The target is a FAS1-like dehydratase domain-containing protein. Its binding site is a largely hydrophobic surface of helices, strands and loops, and the binder is a nanobody of 118 residues.

Target sequence: MPDPSHVGRRYVAPGQLISPERVAAYASAVSGDDPTFPPGSVPPAFAAVYCVQPTLAEMFADPELGIELAGLIHAEQSFEWPVPVRPGDVVDAAAEVTSVEARRGLTFVTVGLEATNQAGETVCRGRTLLLTRSAAR

Starting nanobody: EVQLLESGGGEVQPGGSLRLSCAASGFTISKYNMHWYRQAPGKQREWVSTIFLPVFTMYAESVKGRFTISRDNAKNTLYLQMSSLRAEDTAVYYCARIDYDDPSDSVWGQGTLVTVKP

The predicted pose of the binder on its target:
Amino acid sequence: MPDPSHVGRRYVAPGQLISPERVAAYASAVSGDDPTFPPGSVPPAFAAVYCVQPTLAEMFADPELGIELAGLIHAEQSFEWPVPVRPGDVVDAAAEVTSVEARRGLTFVTVGLEATNQAGETVCRGRTLLLTRSAAR
Amino acid sequence: EVQLLESGGGEVQPGGSLRLSCAASGFTISKYNMHWYRQAPGKQREWVSTIFLPVFTMYAESVKGRFTISRDNAKNTLYLQMSSLRAEDTAVYYCARIDYDDPSDSVWGQGTLVTVKP
Repeated sequence: MPDPSHVGRRYVAPGQLISPERVAAYASAVSGDDPTFPPGSVPPAFAAVYCVQPTLAEMFADPELGIELAGLIHAEQSFEWPVPVRPGDVVDAAAEVTSVEARRGLTFVTVGLEATNQAGETVCRGRTLLLTRSAAR
Repeated sequence: EVQLLESGGGEVQPGGSLRLSCAASGFTISKYNMHWYRQAPGKQREWVSTIFLPVFTMYAESVKGRFTISRDNAKNTLYLQMSSLRAEDTAVYYCARIDYDDPSDSVWGQGTLVTVKP
């Protein structure tokens, strides 16, 4: 069960390779058969792979935090991509619990996300708000 | 036999709303990352929104706060609720199943045209 003592917990996923082969396959799938479009760049939603999934998977697996996916209700999500991710980049991703508030049978968990490339540039910054039912009503 | 079929496009005034639907057959949408893309005439196909895992959503900056992606697992249908529509949103909208682990097995719908009158 998340509580305010969990604020500051971090979940890191270093060394996330942006595979050139997967990016090329994705770009081909998105571009279709139009030869006038260049093969696609890394899509912004690729952040699901290199930033969100590898850090939040660790967070959901943390028994001390105790979030259950079942009964997770409504989430606010925002993302920024200050510097483009490029094929071949190696990205270090981290998620941090920034607030936990309980009210009237709901627990509100705010998570900050950040991913940086091998040059130290921020390629993704995110904020996620999760709501789950509290154990007691 | 895997198919996606979009519907709900049409003409709308600026500031108006539309809800796009994407009916899936041949697979269960809740098991896949699902996407909306759009393509205006003469432009590259542009990512709009993604829904992945049970509850996570992502939006392009140009549509954030105005569009909402969702799915109804019982109807095996993906949705895009569009509000506060602008002329720049005029495009053919496509739903897609694209797996980041195997993107070559992508599935696309035929598209539905959204026209926002100037």

Numbering runs sequentially along each chain, not by an antibody scheme. At the start, the binder's CDR2 loop spans target helices and strands, its CDR3 loop lies around target Tyr26, and its framework covers target Val30 and Pro44. All structures and effects described here come from computation, not from experiment.

## Round 1: Val55Leu + Phe56Pro

Variant Val55Leu + Phe56Pro is predicted to lower affinity greatly. Beforehand, binder Val55 grazes the target, while Phe56 lies against target Leu56, Phe60, Gln77, Thr128 and Leu130. The variant has no reliable placement. Proline removes that aromatic ring and may distort CDR2, though its effect is not isolated.

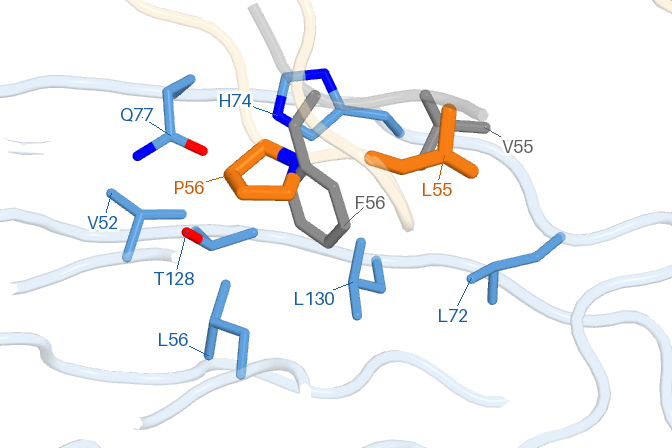
Phe56Pro and Val55Leu near target Leu56, Leu72 and Gln77, with old side chains gray, new ones orange and target residues blue. Only one of the repeated predictions is pictured each time, with dashes for its possible hydrogen bonds; the text goes by what most predictions agree on, which may be fewer bonds.

## Round 2: Val55Gly

Predicted binding after Val55Gly is far worse than that of the starting design. Valine only brushes target Leu72 and Gln77, so lost contacts hardly explain why no convincing complex forms. Glycine may leave the loop too flexible.

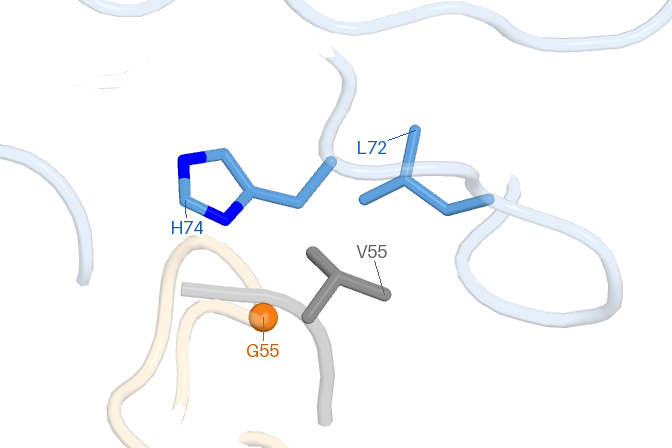
Val55Gly beside target Leu72 and His74.

## Round 3: Val55Phe + Ser106Ala

When Val55Phe + Ser106Ala goes into the binder, predicted affinity rises, and both edits are carried forward. Binder Phe55 settles against target Leu69, Leu72, His74 and Leu130, its backbone hydrogen-bonding to His74, and binder Thr57 adds a hydrogen bond to target Gln77. Position 106 still only skims target Ala29, so burial of the ring among leucines is the likelier cause.

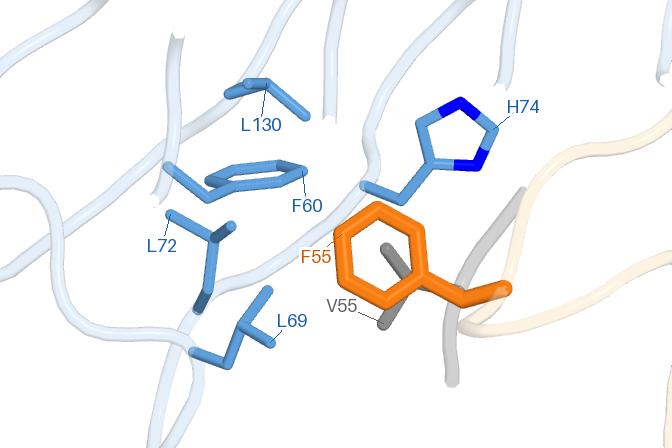
Val55Phe among target Phe60, Leu69, Leu72, His74 and Leu130.

## Round 4: Phe52Tyr + Pro103Gly

With Phe52Tyr + Pro103Gly, the binder is expected to grip the target far worse. Binder Phe52 normally rests on target Ala48, Val52 and Gln53, and binder Pro103 on target Ala25 and Tyr26. The variant cannot be positioned with confidence. A buried hydroxyl, a looser CDR3 or both could be responsible.

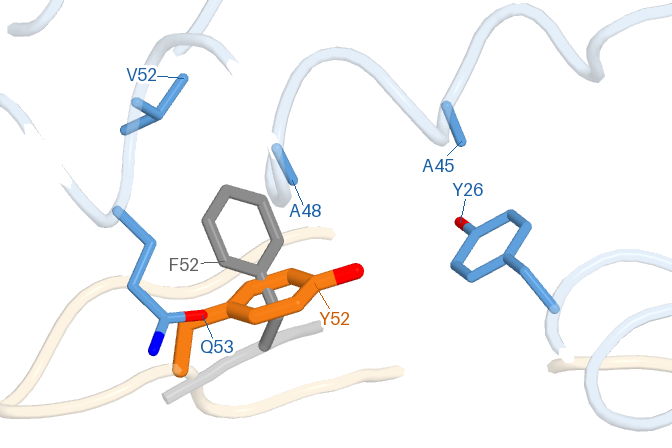
Phe52Tyr near target Ala48, Val52 and Gln53.

## Round 5: Phe56Leu + Met58His

For Phe56Leu + Met58His, we would expect much weaker binding than for the best design so far. Binder Phe56 covers a patch including target Val52, Leu56 and Phe60, and binder Met58 fits among target Ala45, Ala47, Ala48, Phe79 and Trp81. No dependable binding mode remains, perhaps because leucine fills less space and histidine is more polar and rigid than methionine.

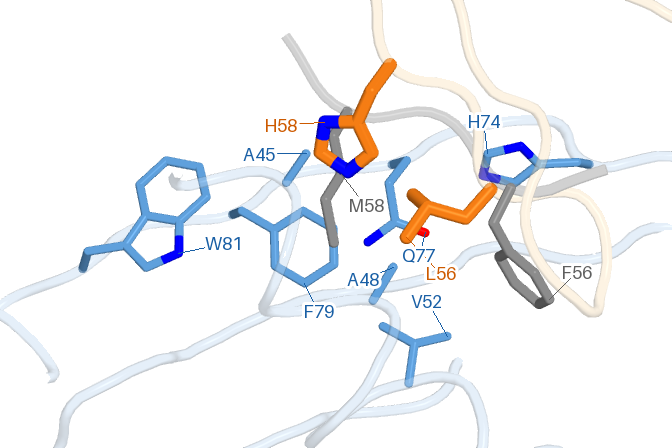
Phe56Leu and Met58His near target Ala48, Val52, Phe79 and Trp81.

## Round 6: Edits in CDR2 and CDR3

As a result of Phe52Tyr + Phe55Leu + Ile98Leu + Tyr100Arg, predicted affinity decreases sharply. The bound arrangement becomes uncertain, and no single edit can be blamed. Arginine is one suspect, since it puts a charge where binder Tyr100 meets target Tyr26, Ala45, Phe46 and Val49.

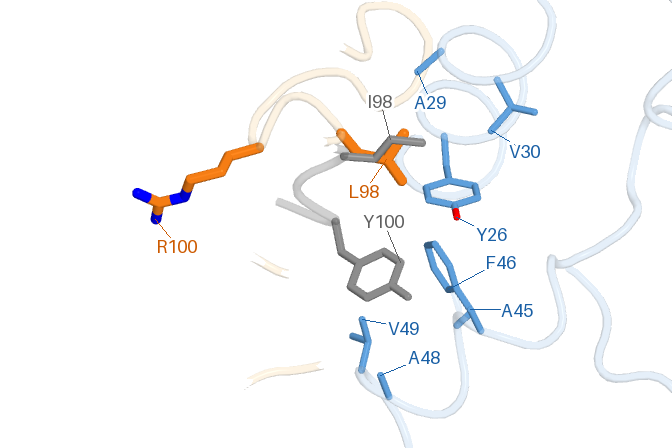
Tyr100Arg and Ile98Leu, laid onto the earlier design's pose, near target Tyr26, Val30 and Phe46.

## Round 7: Lys31Ser

Variant Lys31Ser is predicted to preserve affinity and is not kept. Neither side chain at this CDR1 position makes lasting contact with the target, which probably explains the indifference.

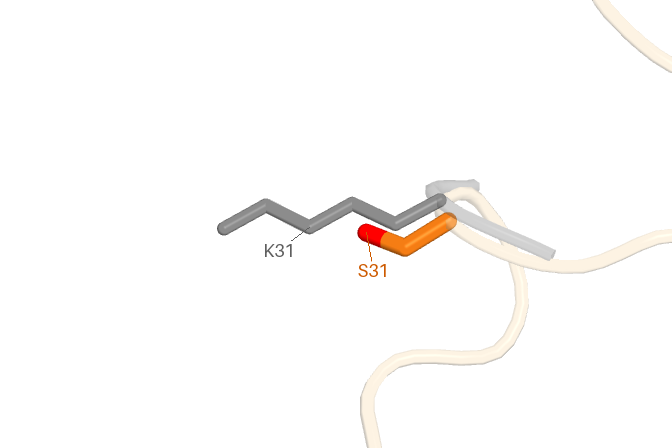
Lys31Ser, with no target residue close enough to be drawn.

## Round 8: Tyr100Phe

Modelled binding after Tyr100Phe is better than that of the best design so far, and the edit is kept. The side chain loses its hydrogen bond to the backbone of target Ala45, but stays against target Tyr26, Ala45, Phe46 and Val49 and now reaches Ala48. In this nonpolar pocket, the bond may not repay the cost of stripping water from the hydroxyl.

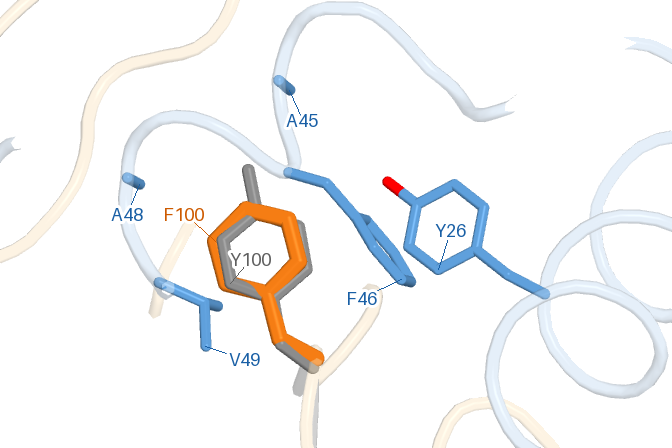
Tyr100Phe among target Tyr26, Ala45, Phe46, Ala48 and Val49.

## Round 9: Edits in CDR1 and CDR2

When Ile29Val + Lys31Ser + Asn33Asp + Leu53Gly goes into the binder, computed affinity rises, and all four edits are kept. The CDR1 positions have no persistent target contact, and position 53 gives up a glancing one with target Gln53. Binder Phe55 shifts from target His74 onto Phe60, Leu69 and Ala75, while binder Met58 leaves target Trp81. Glycine may let CDR2 reseat, although it is not tested alone.

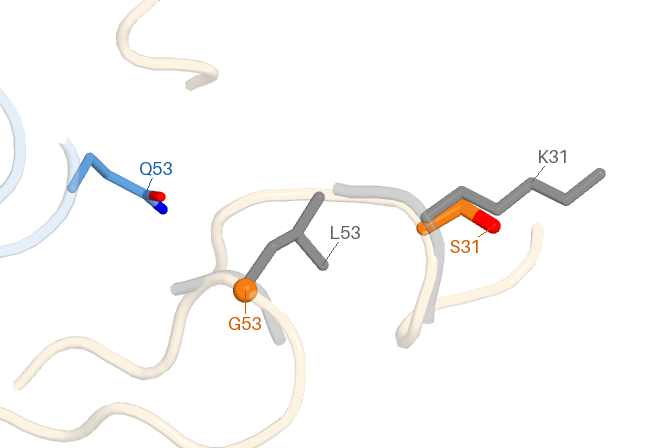
Leu53Gly and Lys31Ser, shown with target Gln53.

## Round 10: Phe52Ile + Asp105Pro

With Phe52Ile + Asp105Pro, the predicted grip is far worse. Binder Ile52 retains target Ala48 but loses Val52 and Gln53, and binder Thr57 loses its hydrogen bonds to target Gln77. Position 105 stays off the interface, though proline could reshape CDR3.

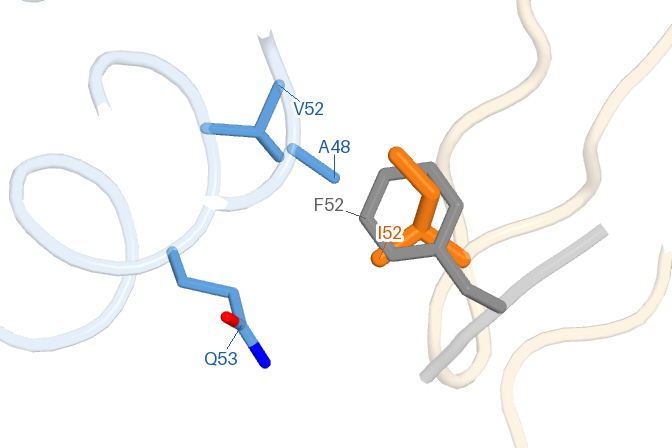
Phe52Ile beside target Ala48, Val52 and Gln53.

## Round 11: Ile98Arg

For Ile98Arg, we would expect far weaker binding. Binder Ile98 leans on target Tyr26, and with arginine there the nanobody finds no credible fit. A long, charged side chain appears ill suited to this nonpolar contact.

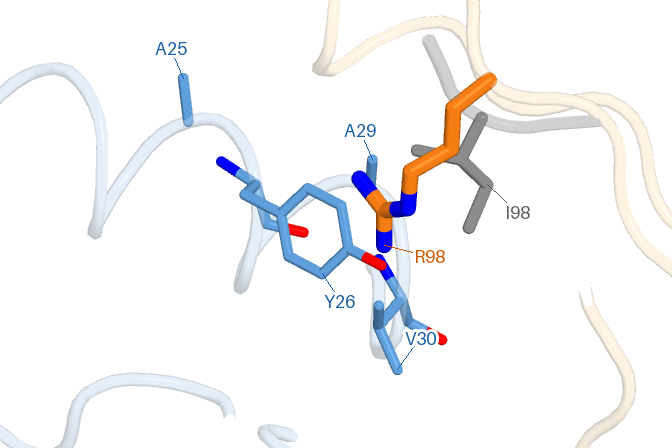
Ile98Arg, laid onto the earlier design's pose, near target Ala25, Tyr26, Ala29 and Val30.

## Round 12: Phe52Leu

As a result of Phe52Leu, predicted affinity decreases. Leucine reaches target Ala48 but no longer Val52 or Gln53, and binder Phe55 slips off target Leu130. Hydrophobicity alone seems insufficient here without the ring's reach.

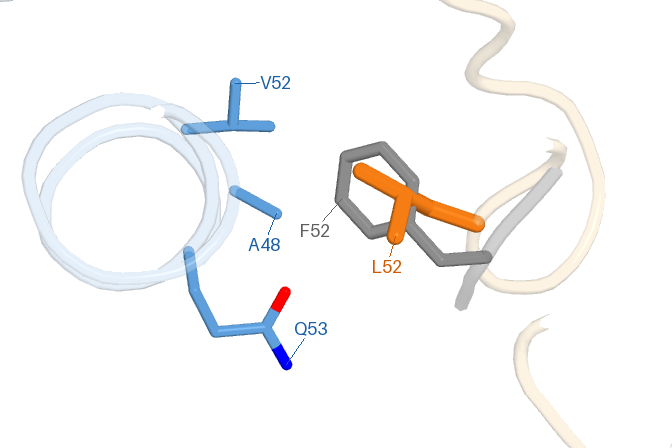
Phe52Leu beside target Ala48, Val52 and Gln53.

## Round 13: Gly53Leu + Phe100Tyr

Variant Gly53Leu + Phe100Tyr is predicted to lower affinity greatly. Binder Tyr100 loses target Ala48, and although binder Leu53 makes no stable contact, Phe55 moves from target Phe60 and Ala75 back to His74. This double reversal supports the readings of rounds 8 and 9 without separating the two edits.

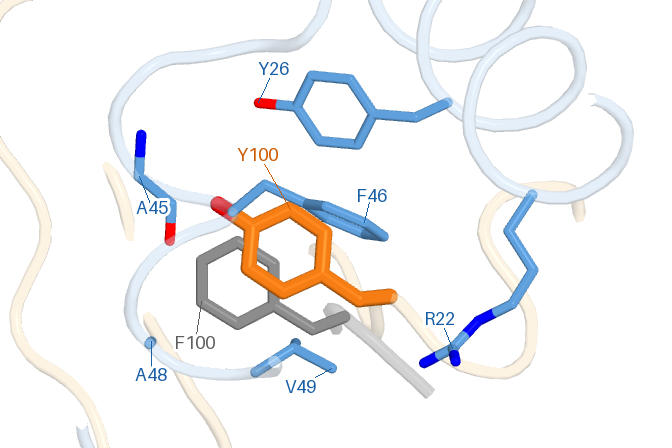
Phe100Tyr near target Tyr26, Ala45, Phe46, Ala48 and Val49.

## Round 14: Thr57Val + Asp101Tyr

Predicted binding after Thr57Val + Asp101Tyr is on par with that of the best design so far, which stays unchanged. Binder Val57 keeps the backbone hydrogen bond to target Gln77 but loses the side-chain one, and binder Tyr37 loses its bond to target Tyr26. Position 101 trades a salt bridge with target Arg22 for packing against Arg22 and Val49, which may offset the losses.

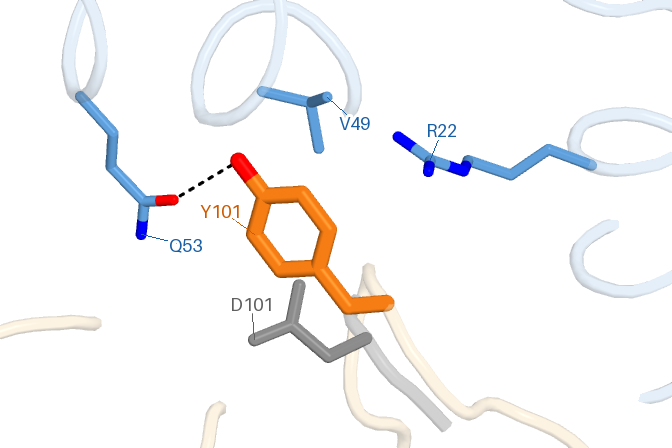
Asp101Tyr near target Arg22, Val49 and Gln53.

## Round 15: Phe52Leu + Asp102Ser

When Phe52Leu + Asp102Ser goes into the binder, modelled affinity falls. Leucine again misses target Val52 and Gln53, and binder Met58 loses target Ala47. Position 102 does not engage the target, so the missing ring is the probable cause.

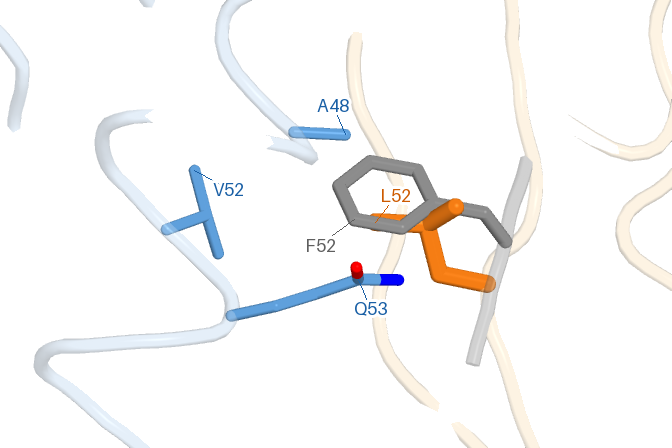
Phe52Leu with target Ala48, Val52 and Gln53.

## Round 16: Edits in CDR2 and CDR3

With Phe52Ser + Phe55Leu + Met58Phe + Ile98Leu, the binder is expected to grip less well. Binder Ser52 scarcely reaches the target, and Leu55 contacts only target Leu72 and His74. Binder Phe58 exchanges target Ala45 and Ala47 for Val52, perhaps partly replacing the ring lost at 52, while binder Leu98 retains target Tyr26.

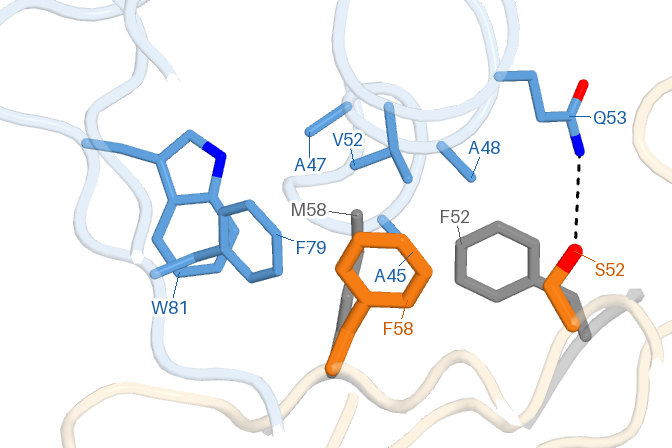
Met58Phe and Phe52Ser near target Ala48, Val52, Gln53 and Phe79.

## Round 17: Ile98Phe

For Ile98Phe, we would expect weaker binding. The ring keeps target Tyr26 and adds Val30, but binder Phe100 loses target Phe46. The extra bulk may displace this neighbor from its best position.

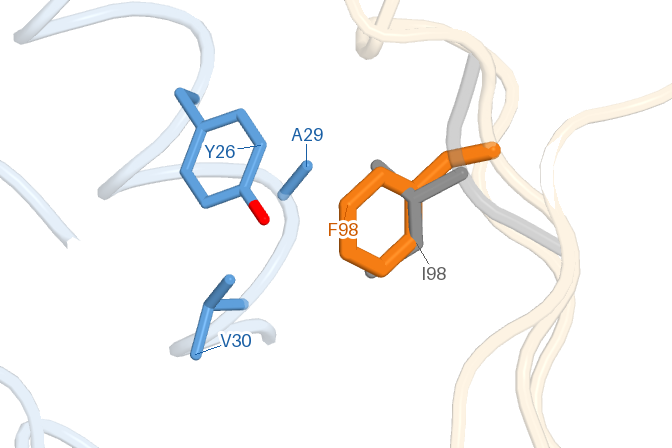
Ile98Phe beside target Tyr26, Ala29 and Val30.

## Round 18: Phe52Leu + Ser104Lys

As a result of Phe52Leu + Ser104Lys, predicted affinity decreases. Position 104 has no regular target partner, and binder Leu52 again holds only target Ala48. A new hydrogen bond from binder Gln44 to the backbone of target Thr36 apparently does not compensate.

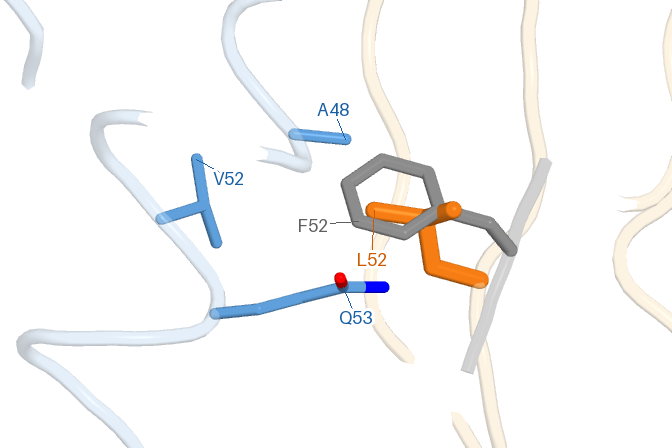
Phe52Leu near target Ala48, Val52 and Gln53.

## What the target wants

The best design overall comes from round 9 and carries Ile29Val + Lys31Ser + Asn33Asp + Leu53Gly + Val55Phe + Tyr100Phe + Ser106Ala. It is predicted to bind far better than the start, with moderate confidence in the modelled interface.

Final nanobody: EVQLLESGGGEVQPGGSLRLSCAASGFTVSSYDMHWYRQAPGKQREWVSTIFGPFFTMYAESVKGRFTISRDNAKNTLYLQMSSLRAEDTAVYYCARIDFDDPSDAVWGQGTLVTVKP

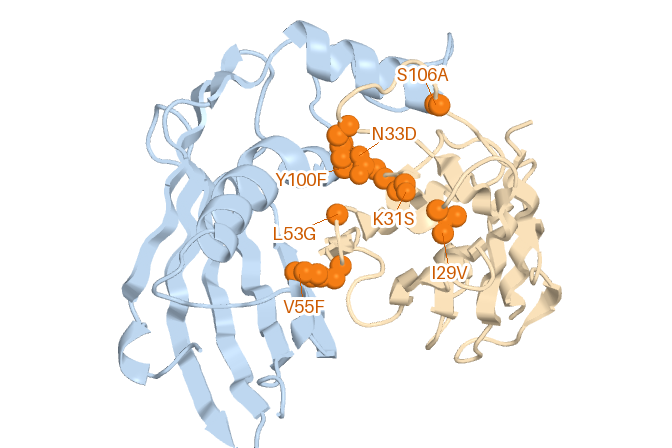
The final complex, with the target pale blue, the binder pale orange and side chains that differ from the start as orange spheres.

The predictions favor a hydrophobic binder surface built on phenylalanines: at 52 against target Ala48, Val52 and Gln53, at 55 among target Phe60 and nearby leucines, and at 100 in the pocket lined by target Tyr26 and Phe46. Binder position 98 suits a medium aliphatic residue such as isoleucine. Binder Gly53, Phe56, Met58 and Pro103 also appear worth keeping, though that evidence comes from combined edits. The unedited framework adds contacts through Tyr37, Trp47, Lys64 and Trp108, while binder position 31 and the pair 57 and 101 tolerate the changes tried.

The predictions disfavor smaller side chains at binder position 52, glycine at 55, arginine or phenylalanine at 98, and a hydroxyl on the ring at 100. At this site they generally reward well-fitted nonpolar packing more than an extra hydrogen bond.